# Designing a minibinder against a Peptidase C39 domain, residue by residue

The target is a Peptidase C39 domain-containing protein, and the binder is an 87-residue minibinder. Every structure and every ranking described here was computed, not measured.

Target sequence: MKNPQTRALMIGKYGCLAMCYLYCMGIIPESEGEMIKHISTAMDKGLLDEECTVLNASALLHFFTGKNWHVEKKEIKDISRIKGPTPVRYVYFDEKGKEHGHWVVVEDGKIVFNSISNSVCVKIGKPASARIITLYK

Starting binder: NSAEDRALLAGDPDDDELPELELSPDDPNAPEIPPELRDPDRTPRERAVLAYELAREAGSPAERRAYLRILRRILRGIVADWDRADQ

Folding the sequences together gives this model.
Amino acid sequence: MKNPQTRALMIGKYGCLAMCYLYCMGIIPESEGEMIKHISTAMDKGLLDEECTVLNASALLHFFTGKNWHVEKKEIKDISRIKGPTPVRYVYFDEKGKEHGHWVVVEDGKIVFNSISNSVCVKIGKPASARIITLYK
Amino acid sequence: NSAEDRALLAGDPDDDELPELELSPDDPNAPEIPPELRDPDRTPRERAVLAYELAREAGSPAERRAYLRILRRILRGIVADWDRADQ
């Protein structure tokens, strides 16, 4: 394992999607350390890069649960039709036109998990894309 | 098409590269610590990211050292918590 402090920092900066996948799989860590451990272990297996890029979502979910999942990328305009727990990216553009994004979990049309206490993307942004998860293929 | 495909932090220093900070007493020229770094509603990882951003944008070496010291303290706490989860 690389320097654990650097890894904890990178997970803090970029790990929101990986945390959303943990939540969607029913893994609710009881502490920061437990959460970071799950994500760090996935990095050790090459399922995430050092900046928490999800390299293969189905493989990551299989690692978390032992089950075979299909993950579909989908552009969306709103969250009202989302039923089961689904990672959704909220986006806003700042005054310079730069895009800012953040992932949350939506279930039954509501945000049920957010890794950041005061996400500007959620407050003033709009949903833009989702990762639709279905079991078994 | 991951949102994190390319990060400003991708070119991290060497993996030993969180700058080595002396464990010396507080620098008298250090800035006042922003209250966000003590906010109990923020997670340790959120406070660590804030400290890192403040260090990167610091206007003086004393200011940068102060934020890096805070960052290391938070990160050591996270790693200690992680070690307990392994038990």

## Around the target's K13, E32 and P4

The first step combined two mutations, E53W in binder helix 2 and D81T in helix 3. E53 formed a salt bridge with the target's K13, while the side chain of D81 hydrogen-bonded to the backbone of the target's G33 and rested against that residue. The double mutant ranked far lower than the starting design, which remained the parent. The model could not place the variant reliably, so there are no new contacts to read. Both mutations removed an acid, and losing the negative charge facing K13 may have contributed.

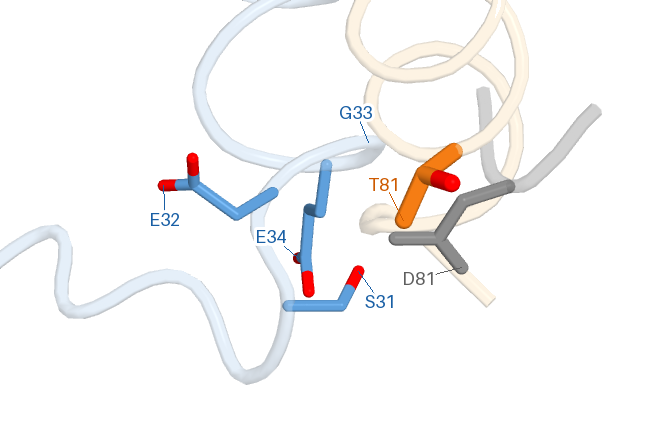
D81T, with the variant laid onto the earlier design's pose: old side chain in gray, new one in orange, and the target's S31, E32, G33 and E34 in blue. Dashes in these pictures mark polar contacts in a single prediction; a bond that most other predictions lack is treated as absent in the text.

The next step was T43A, in the loop just before helix 2, where T43 only grazed the target's E32. It outperformed the parent in silico and became the new parent. A43 still only grazed E32, but the binder settled slightly differently: S2 now hydrogen-bonded to the target's E51 and D5 lay against K13, while D41 lost its backbone hydrogen bond to S117. Since the contact at position 43 hardly changed, the gain probably came from this resettling.

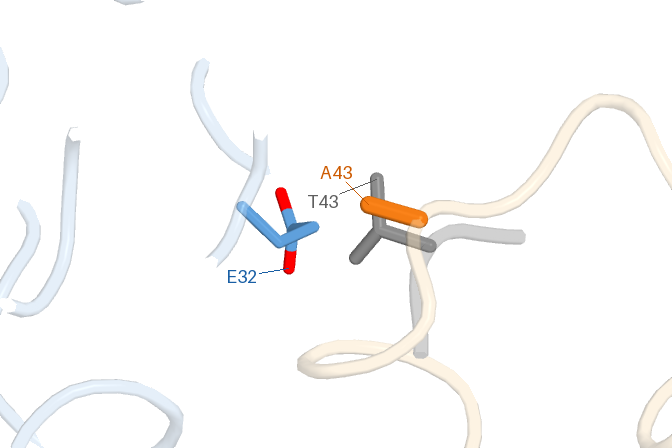
T43A, shown with the target's E32.

V79A then changed helix 3, where V79 sat against the target's P4 and Q5. The mutation is predicted to be strongly deleterious, and the parent was kept. A79 only brushed P4. The binder's N-terminal end picked up contacts with Y14, E51 and M10, but D81 came away from G33 and A85 lost its backbone hydrogen bond to K37. The likely reason is size: alanine offers less nonpolar surface than valine.

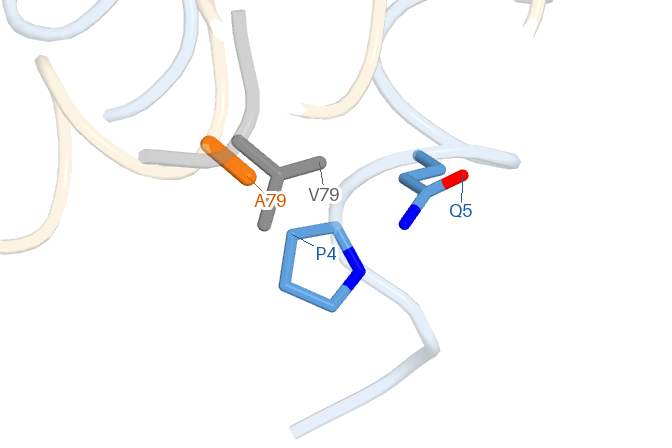
V79A, shown with the target's P4 and Q5.

## The loop before helix 2, and position 45

The next step paired D41N in the loop with A62E in helix 3. D41 lightly touched the target's S117, and A62 had no lasting contact with the target. The pair is predicted to be neutral, so the parent stayed. N41 touched S117 just as lightly, and E62 reached nothing. Elsewhere, I78 moved against E32, while D5 lost its salt bridge with K13 and R45 its backbone hydrogen bond to E32. Neither mutated position carried much contact, which may be why the ranking hardly moved.

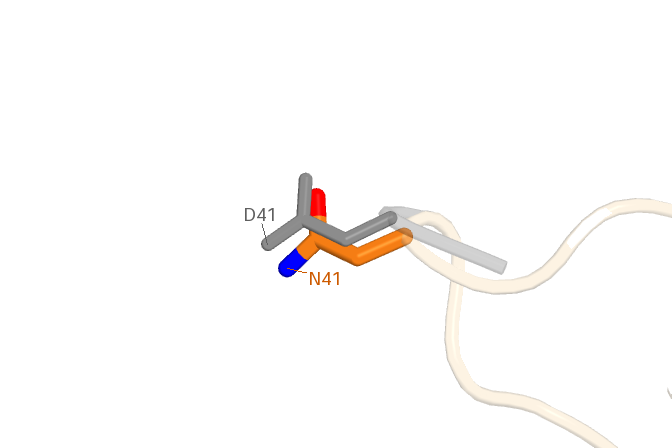
D41N, where no target residue is close enough to be drawn.

R45H came next, in helix 2. R45 was nestled among the target's G12, M19, E32 and M35. Its side chain made a salt bridge with E32 and a hydrogen bond to the backbone of S115, and its own backbone hydrogen-bonded to E32. By the score, the histidine variant was on a par with the parent and was not carried forward. H45 kept the same neighbors and both backbone-linked hydrogen bonds, and met E32 through a hydrogen bond in place of the salt bridge. Histidine is also polar and able to hydrogen-bond, which probably let it stand in for arginine here.

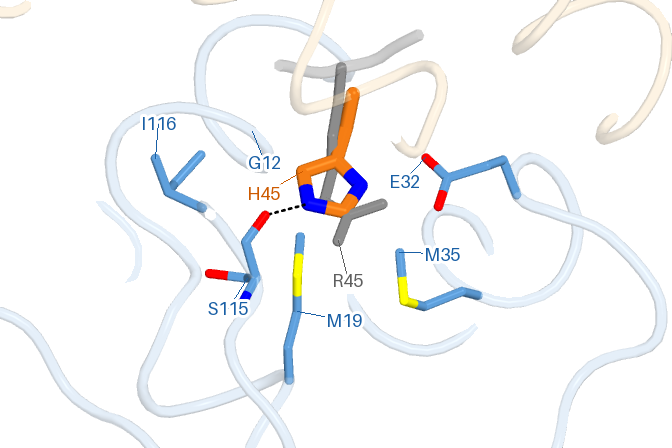
R45H, shown with the target's G12, M19, E32, M35, S115 and I116.

## Helix 3 and the residues that face it

L75I and R76L were neighboring mutations in helix 3. L75 sat against the target's Q5, A8 and L9, and R76 skimmed Q5. Together they ranked far lower than the parent, which stayed in place. Yet I75 touched the same three residues, and L76 lay more firmly against Q5 than the arginine had. The contacts do not explain the drop, and the pair cannot show which mutation caused it.

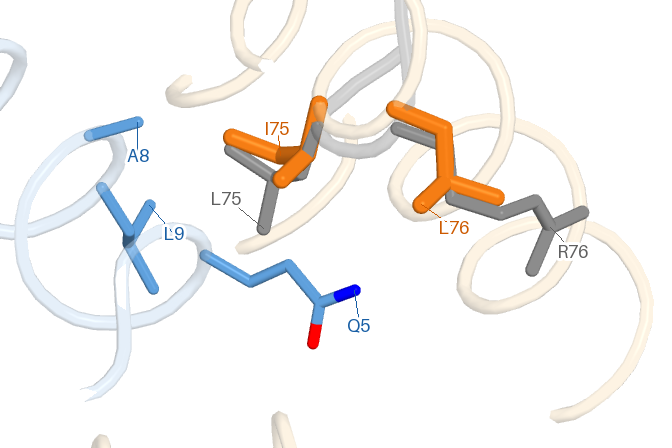
L75I and R76L, shown with the target's Q5, A8 and L9.

Position 76 changed again in the next step, as R76T, alongside I78T. In the parent, R76 skimmed the target's Q5, and I78 lightly touched A8, G33 and I36. This pair is expected to reduce affinity severely, and the parent was retained. The model gave no dependable placement, so the new side chains cannot be assigned contacts. Threonine is smaller and more polar than isoleucine, a poorer match for A8 and I36, but the change at R76 may matter as much.

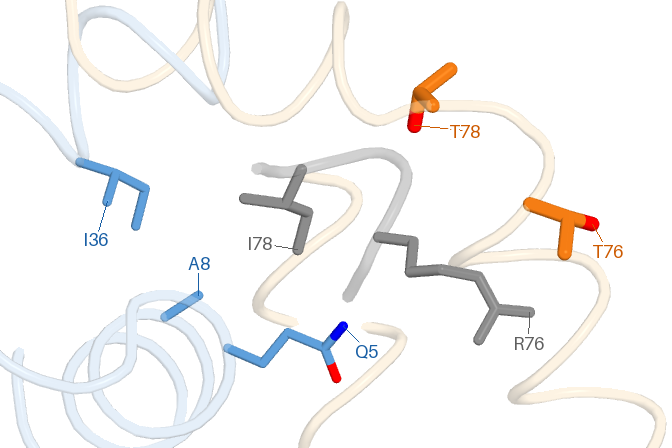
R76T and I78T, with the variant laid onto the earlier design's pose, shown with the target's Q5, A8 and I36.

E46P and D81G followed, one in helix 2 and one in helix 3. E46 rested against the target's I116 and its side chain hydrogen-bonded to S117, including that residue's backbone. D81 held the backbone of G33. The double mutant was far inferior by the score, leaving the parent unchanged, and again its position on the target was too uncertain to interpret. Neither proline nor glycine has a side chain that can hydrogen-bond, so both of these polar links were probably lost.

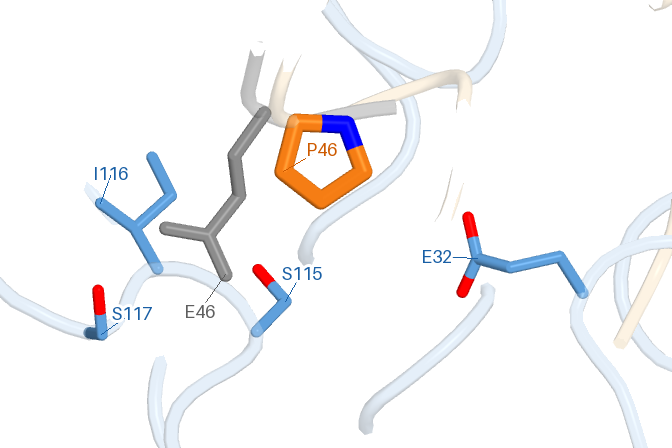
E46P, with the variant laid onto the earlier design's pose, shown with the target's E32, S115, I116 and S117.

The next pair was L9A in helix 1 and V79A in helix 3. The binder's L9 sat against the target's T6 and L9, and V79 against P4 and Q5. The pair heavily underperformed the parent in silico and was dropped, with no trustworthy placement to examine. Both mutations trimmed nonpolar bulk. V79A had already ranked far lower by itself, so this result says little about L9A.

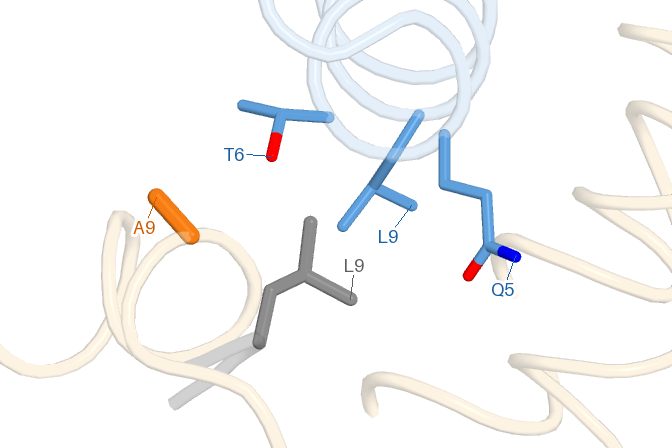
L9A, with the variant laid onto the earlier design's pose, shown with the target's Q5, T6 and L9.

## The binder's C-terminal end and helix 1

R42K in the loop was combined with D86G near the C-terminus. R42 grazed the target's S117 and N118, while D86 rested against K37 and formed a salt bridge with it. The double mutant ranked higher than the parent and replaced it. K42 hydrogen-bonded to S117, G86 kept a link to K37 through its backbone, and S2 added a backbone hydrogen bond to E51. Lysine preserved the positive charge at position 42 while gaining a polar contact, which may have outweighed the lost salt bridge. The separate effects are unknown.

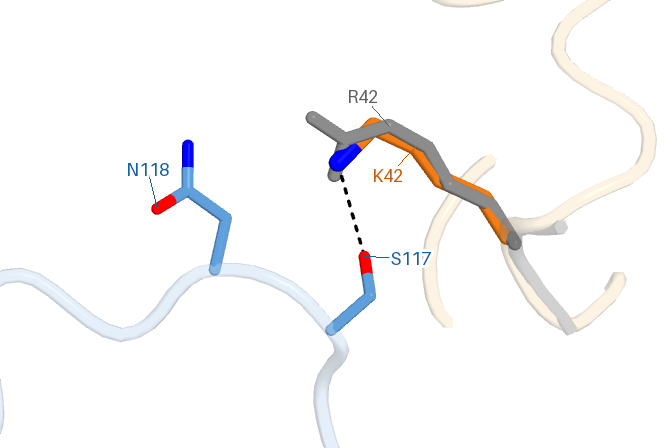
R42K, shown with the target's S117 and N118.

L9T and R72S were tried on this new parent. The binder's L9 still touched the target's T6 and L9, and R72 skimmed Q5. The result was far inferior by the score, so the parent stood. The binder moved: T9 now met the target's H100, D5 paired with R131, R6 paired with E51, and S2 lost its contacts with E51. S72 had no lasting contact. Threonine is smaller and more polar than leucine, which probably weakened the nonpolar contact with the target's L9.

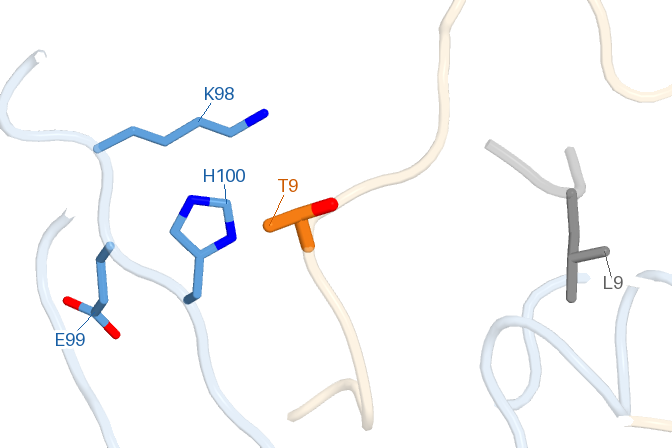
L9T, with the old binder laid onto the new pose, shown with the target's K98, E99 and H100.

D5G was paired with R72Q. D5 lay against the target's M10 and K13, with a salt bridge to K13 and a hydrogen bond to Y14; R72 skimmed Q5. The pair is predicted to be deleterious, and the parent was kept. G5 made no lasting contact, Q72 skimmed Q5 as before, and the binder shifted, with its L9 leaving the target's L9. Glycine cannot replace the negative charge facing K13, a likely factor in the lower rank.

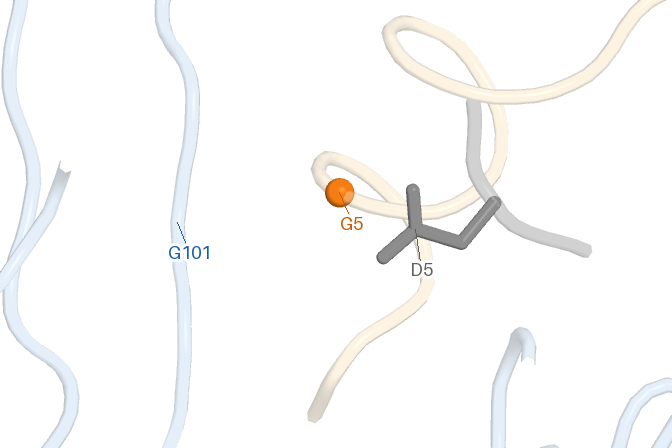
D5G, with the old binder laid onto the new pose, shown with the target's G101.

## Helix 2, from S117 to the target's L9

E46Q was also tested with R72Q. E46 touched the target's I116 and S117 and hydrogen-bonded to S117, including its backbone, while R72 skimmed Q5. The combination underperformed the parent in silico and was set aside. Q46 kept I116 and the hydrogen bond to the backbone of S117, but the binder shifted and S2 lost all its contacts with E51. D5 turned to R131 and E4 to K73. This wider rearrangement may matter more than the modest change at position 46.

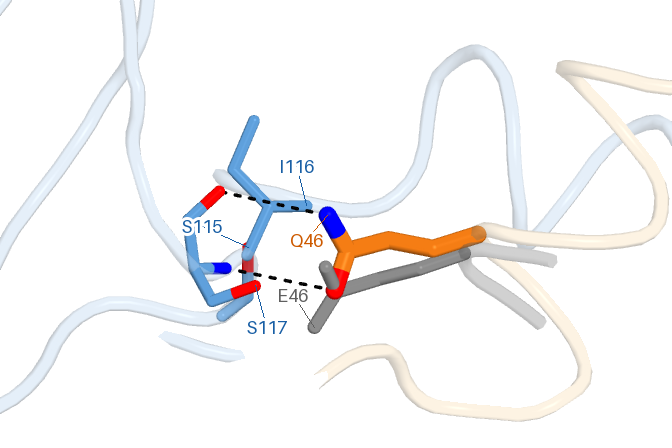
E46Q, shown with the target's S115, I116 and S117.

R45K was joined by R76S. R45 held the same contacts as before with G12, M19, E32, M35 and S115, and R76 skimmed Q5. The double mutant is expected to reduce affinity by a wide margin, so the parent remained. K45 preserved the salt bridge with E32 and the hydrogen bond to the backbone of S115, but lost touch with G12 and M35. S76 gained a hydrogen bond to Q5. The binder shifted, and S2 again let go of E51. Lysine keeps arginine's charge, so charge alone cannot account for the drop.

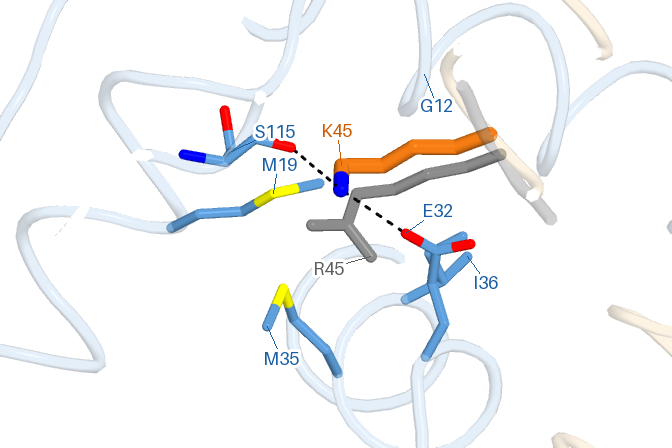
R45K, shown with the target's G12, M19, E32, M35, I36 and S115.

R6M in helix 1 was combined with E46R in helix 2. R6 lay against the target's T6, and E46 held I116 and S117. This pair also ranked far lower than the parent, which was retained. M6 reached M10 as well as T6, while R46 kept I116 but hydrogen-bonded to the backbone of G12 instead of S117. K42 lost its hydrogen bond to S117, and S2 its backbone hydrogen bond to E51. Reversing the charge at position 46 may have disturbed this region, though R6M could have contributed.

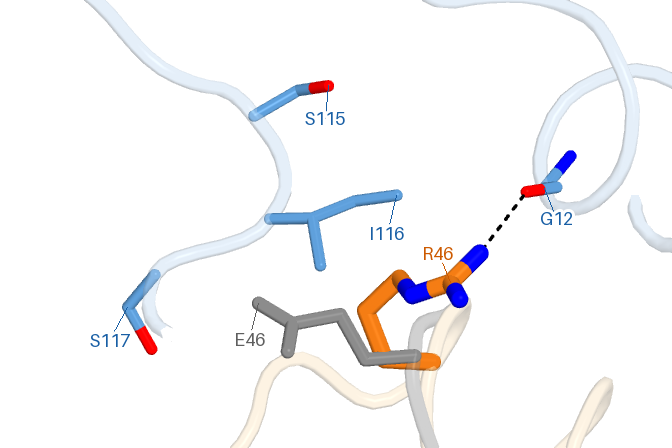
E46R, shown with the target's G12, S115, I116 and S117.

Y52L in helix 2 came with G86E, another change at the C-terminal position. Y52 touched the target's L9 and K13, and G86 made a backbone hydrogen bond to K37. The pair is predicted to be beneficial and became the new parent. L52 kept the target's L9 but not K13, and E86 only grazed K37. R6 gained a salt bridge with E51 and a contact with M10. Leucine is a good nonpolar match for the target's L9, which may have helped, but the two mutations were not separated.

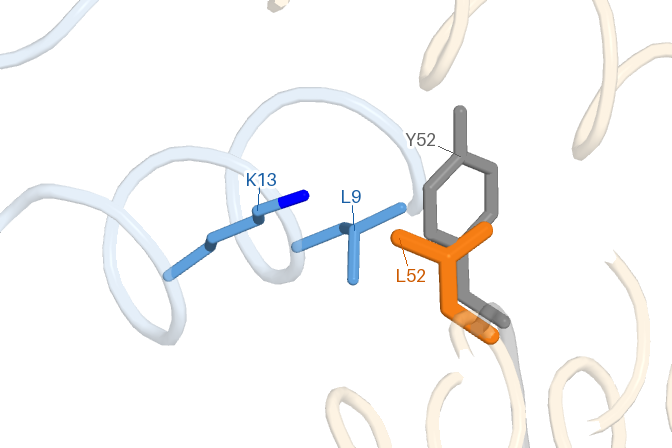
Y52L, shown with the target's L9 and K13.

E46N and D81E were then made together. E46 still held I116 and S117, and D81 grazed the target's E32 and G33. The variant scored level with the parent and did not replace it. N46 hydrogen-bonded to the backbone of S115 rather than to S117, and E81 to the backbones of E32 and G33. K42 lost its hydrogen bond to S117. The new polar contacts may have offset the lost ones.

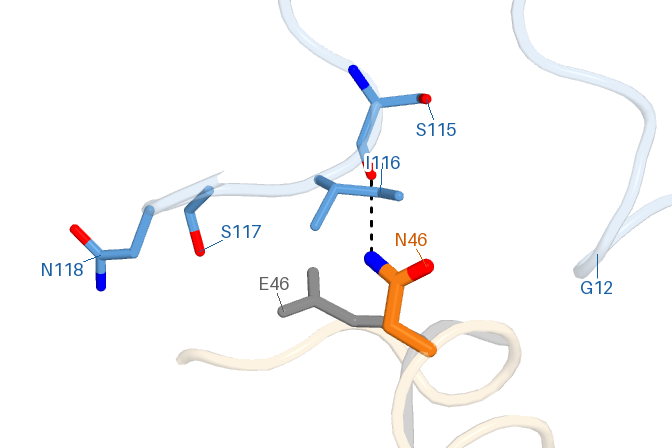
E46N, shown with the target's G12, S115, I116, S117 and N118.

## The best design

The best-ranked design was the parent that came out of the Y52L and G86E step. It carries R42K, T43A, Y52L and D86E relative to the start, and it ranked far higher than the starting design.

Final binder: NSAEDRALLAGDPDDDELPELELSPDDPNAPEIPPELRDPDKAPRERAVLALELAREAGSPAERRAYLRILRRILRGIVADWDRAEQ

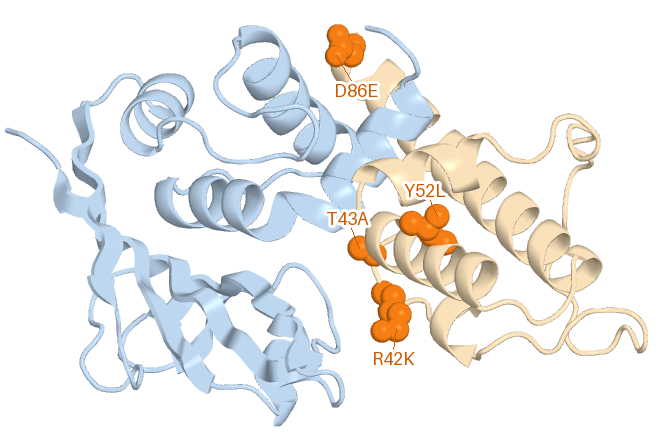
The whole final complex, with the target in pale blue, the binder in pale orange, and the side chains that differ from the start as orange spheres.

## What this target wants from a binder

The predictions favor a nonpolar strip facing the target's P4, Q5, A8 and L9, supplied by the binder's L9, L52, L75 and V79. V79 has the clearest support, since shortening it to alanine was strongly unfavorable by itself. Small or polar replacements at L9 also look risky, though they were only tried in pairs. W82, which covers M1, P4, I36 and K37, was never varied.

Around that strip, charges should complement the target. Acids at positions 5 and 53 suit K13, and a side chain that can hydrogen-bond at position 45 suits E32 and S115: histidine matched arginine there, while lysine was tested only beside R76S. At the N-terminal end, S2 and R6 both meet E51, and several low-ranking variants lost the S2 contact.

Near S117, lysine at position 42 appears in the best design. Glutamate at 46 is a sensible default, but not a strict need, because asparagine held level when paired with D81E. Position 86 tolerated change in both higher-ranking pairs that altered it.

The predictions advise against trimming V79, removing the acids that face K13, or altering R76 without testing it alone. All three pairs that changed R76 ranked far lower, although its contacts with the target were slight and its own effect was never isolated.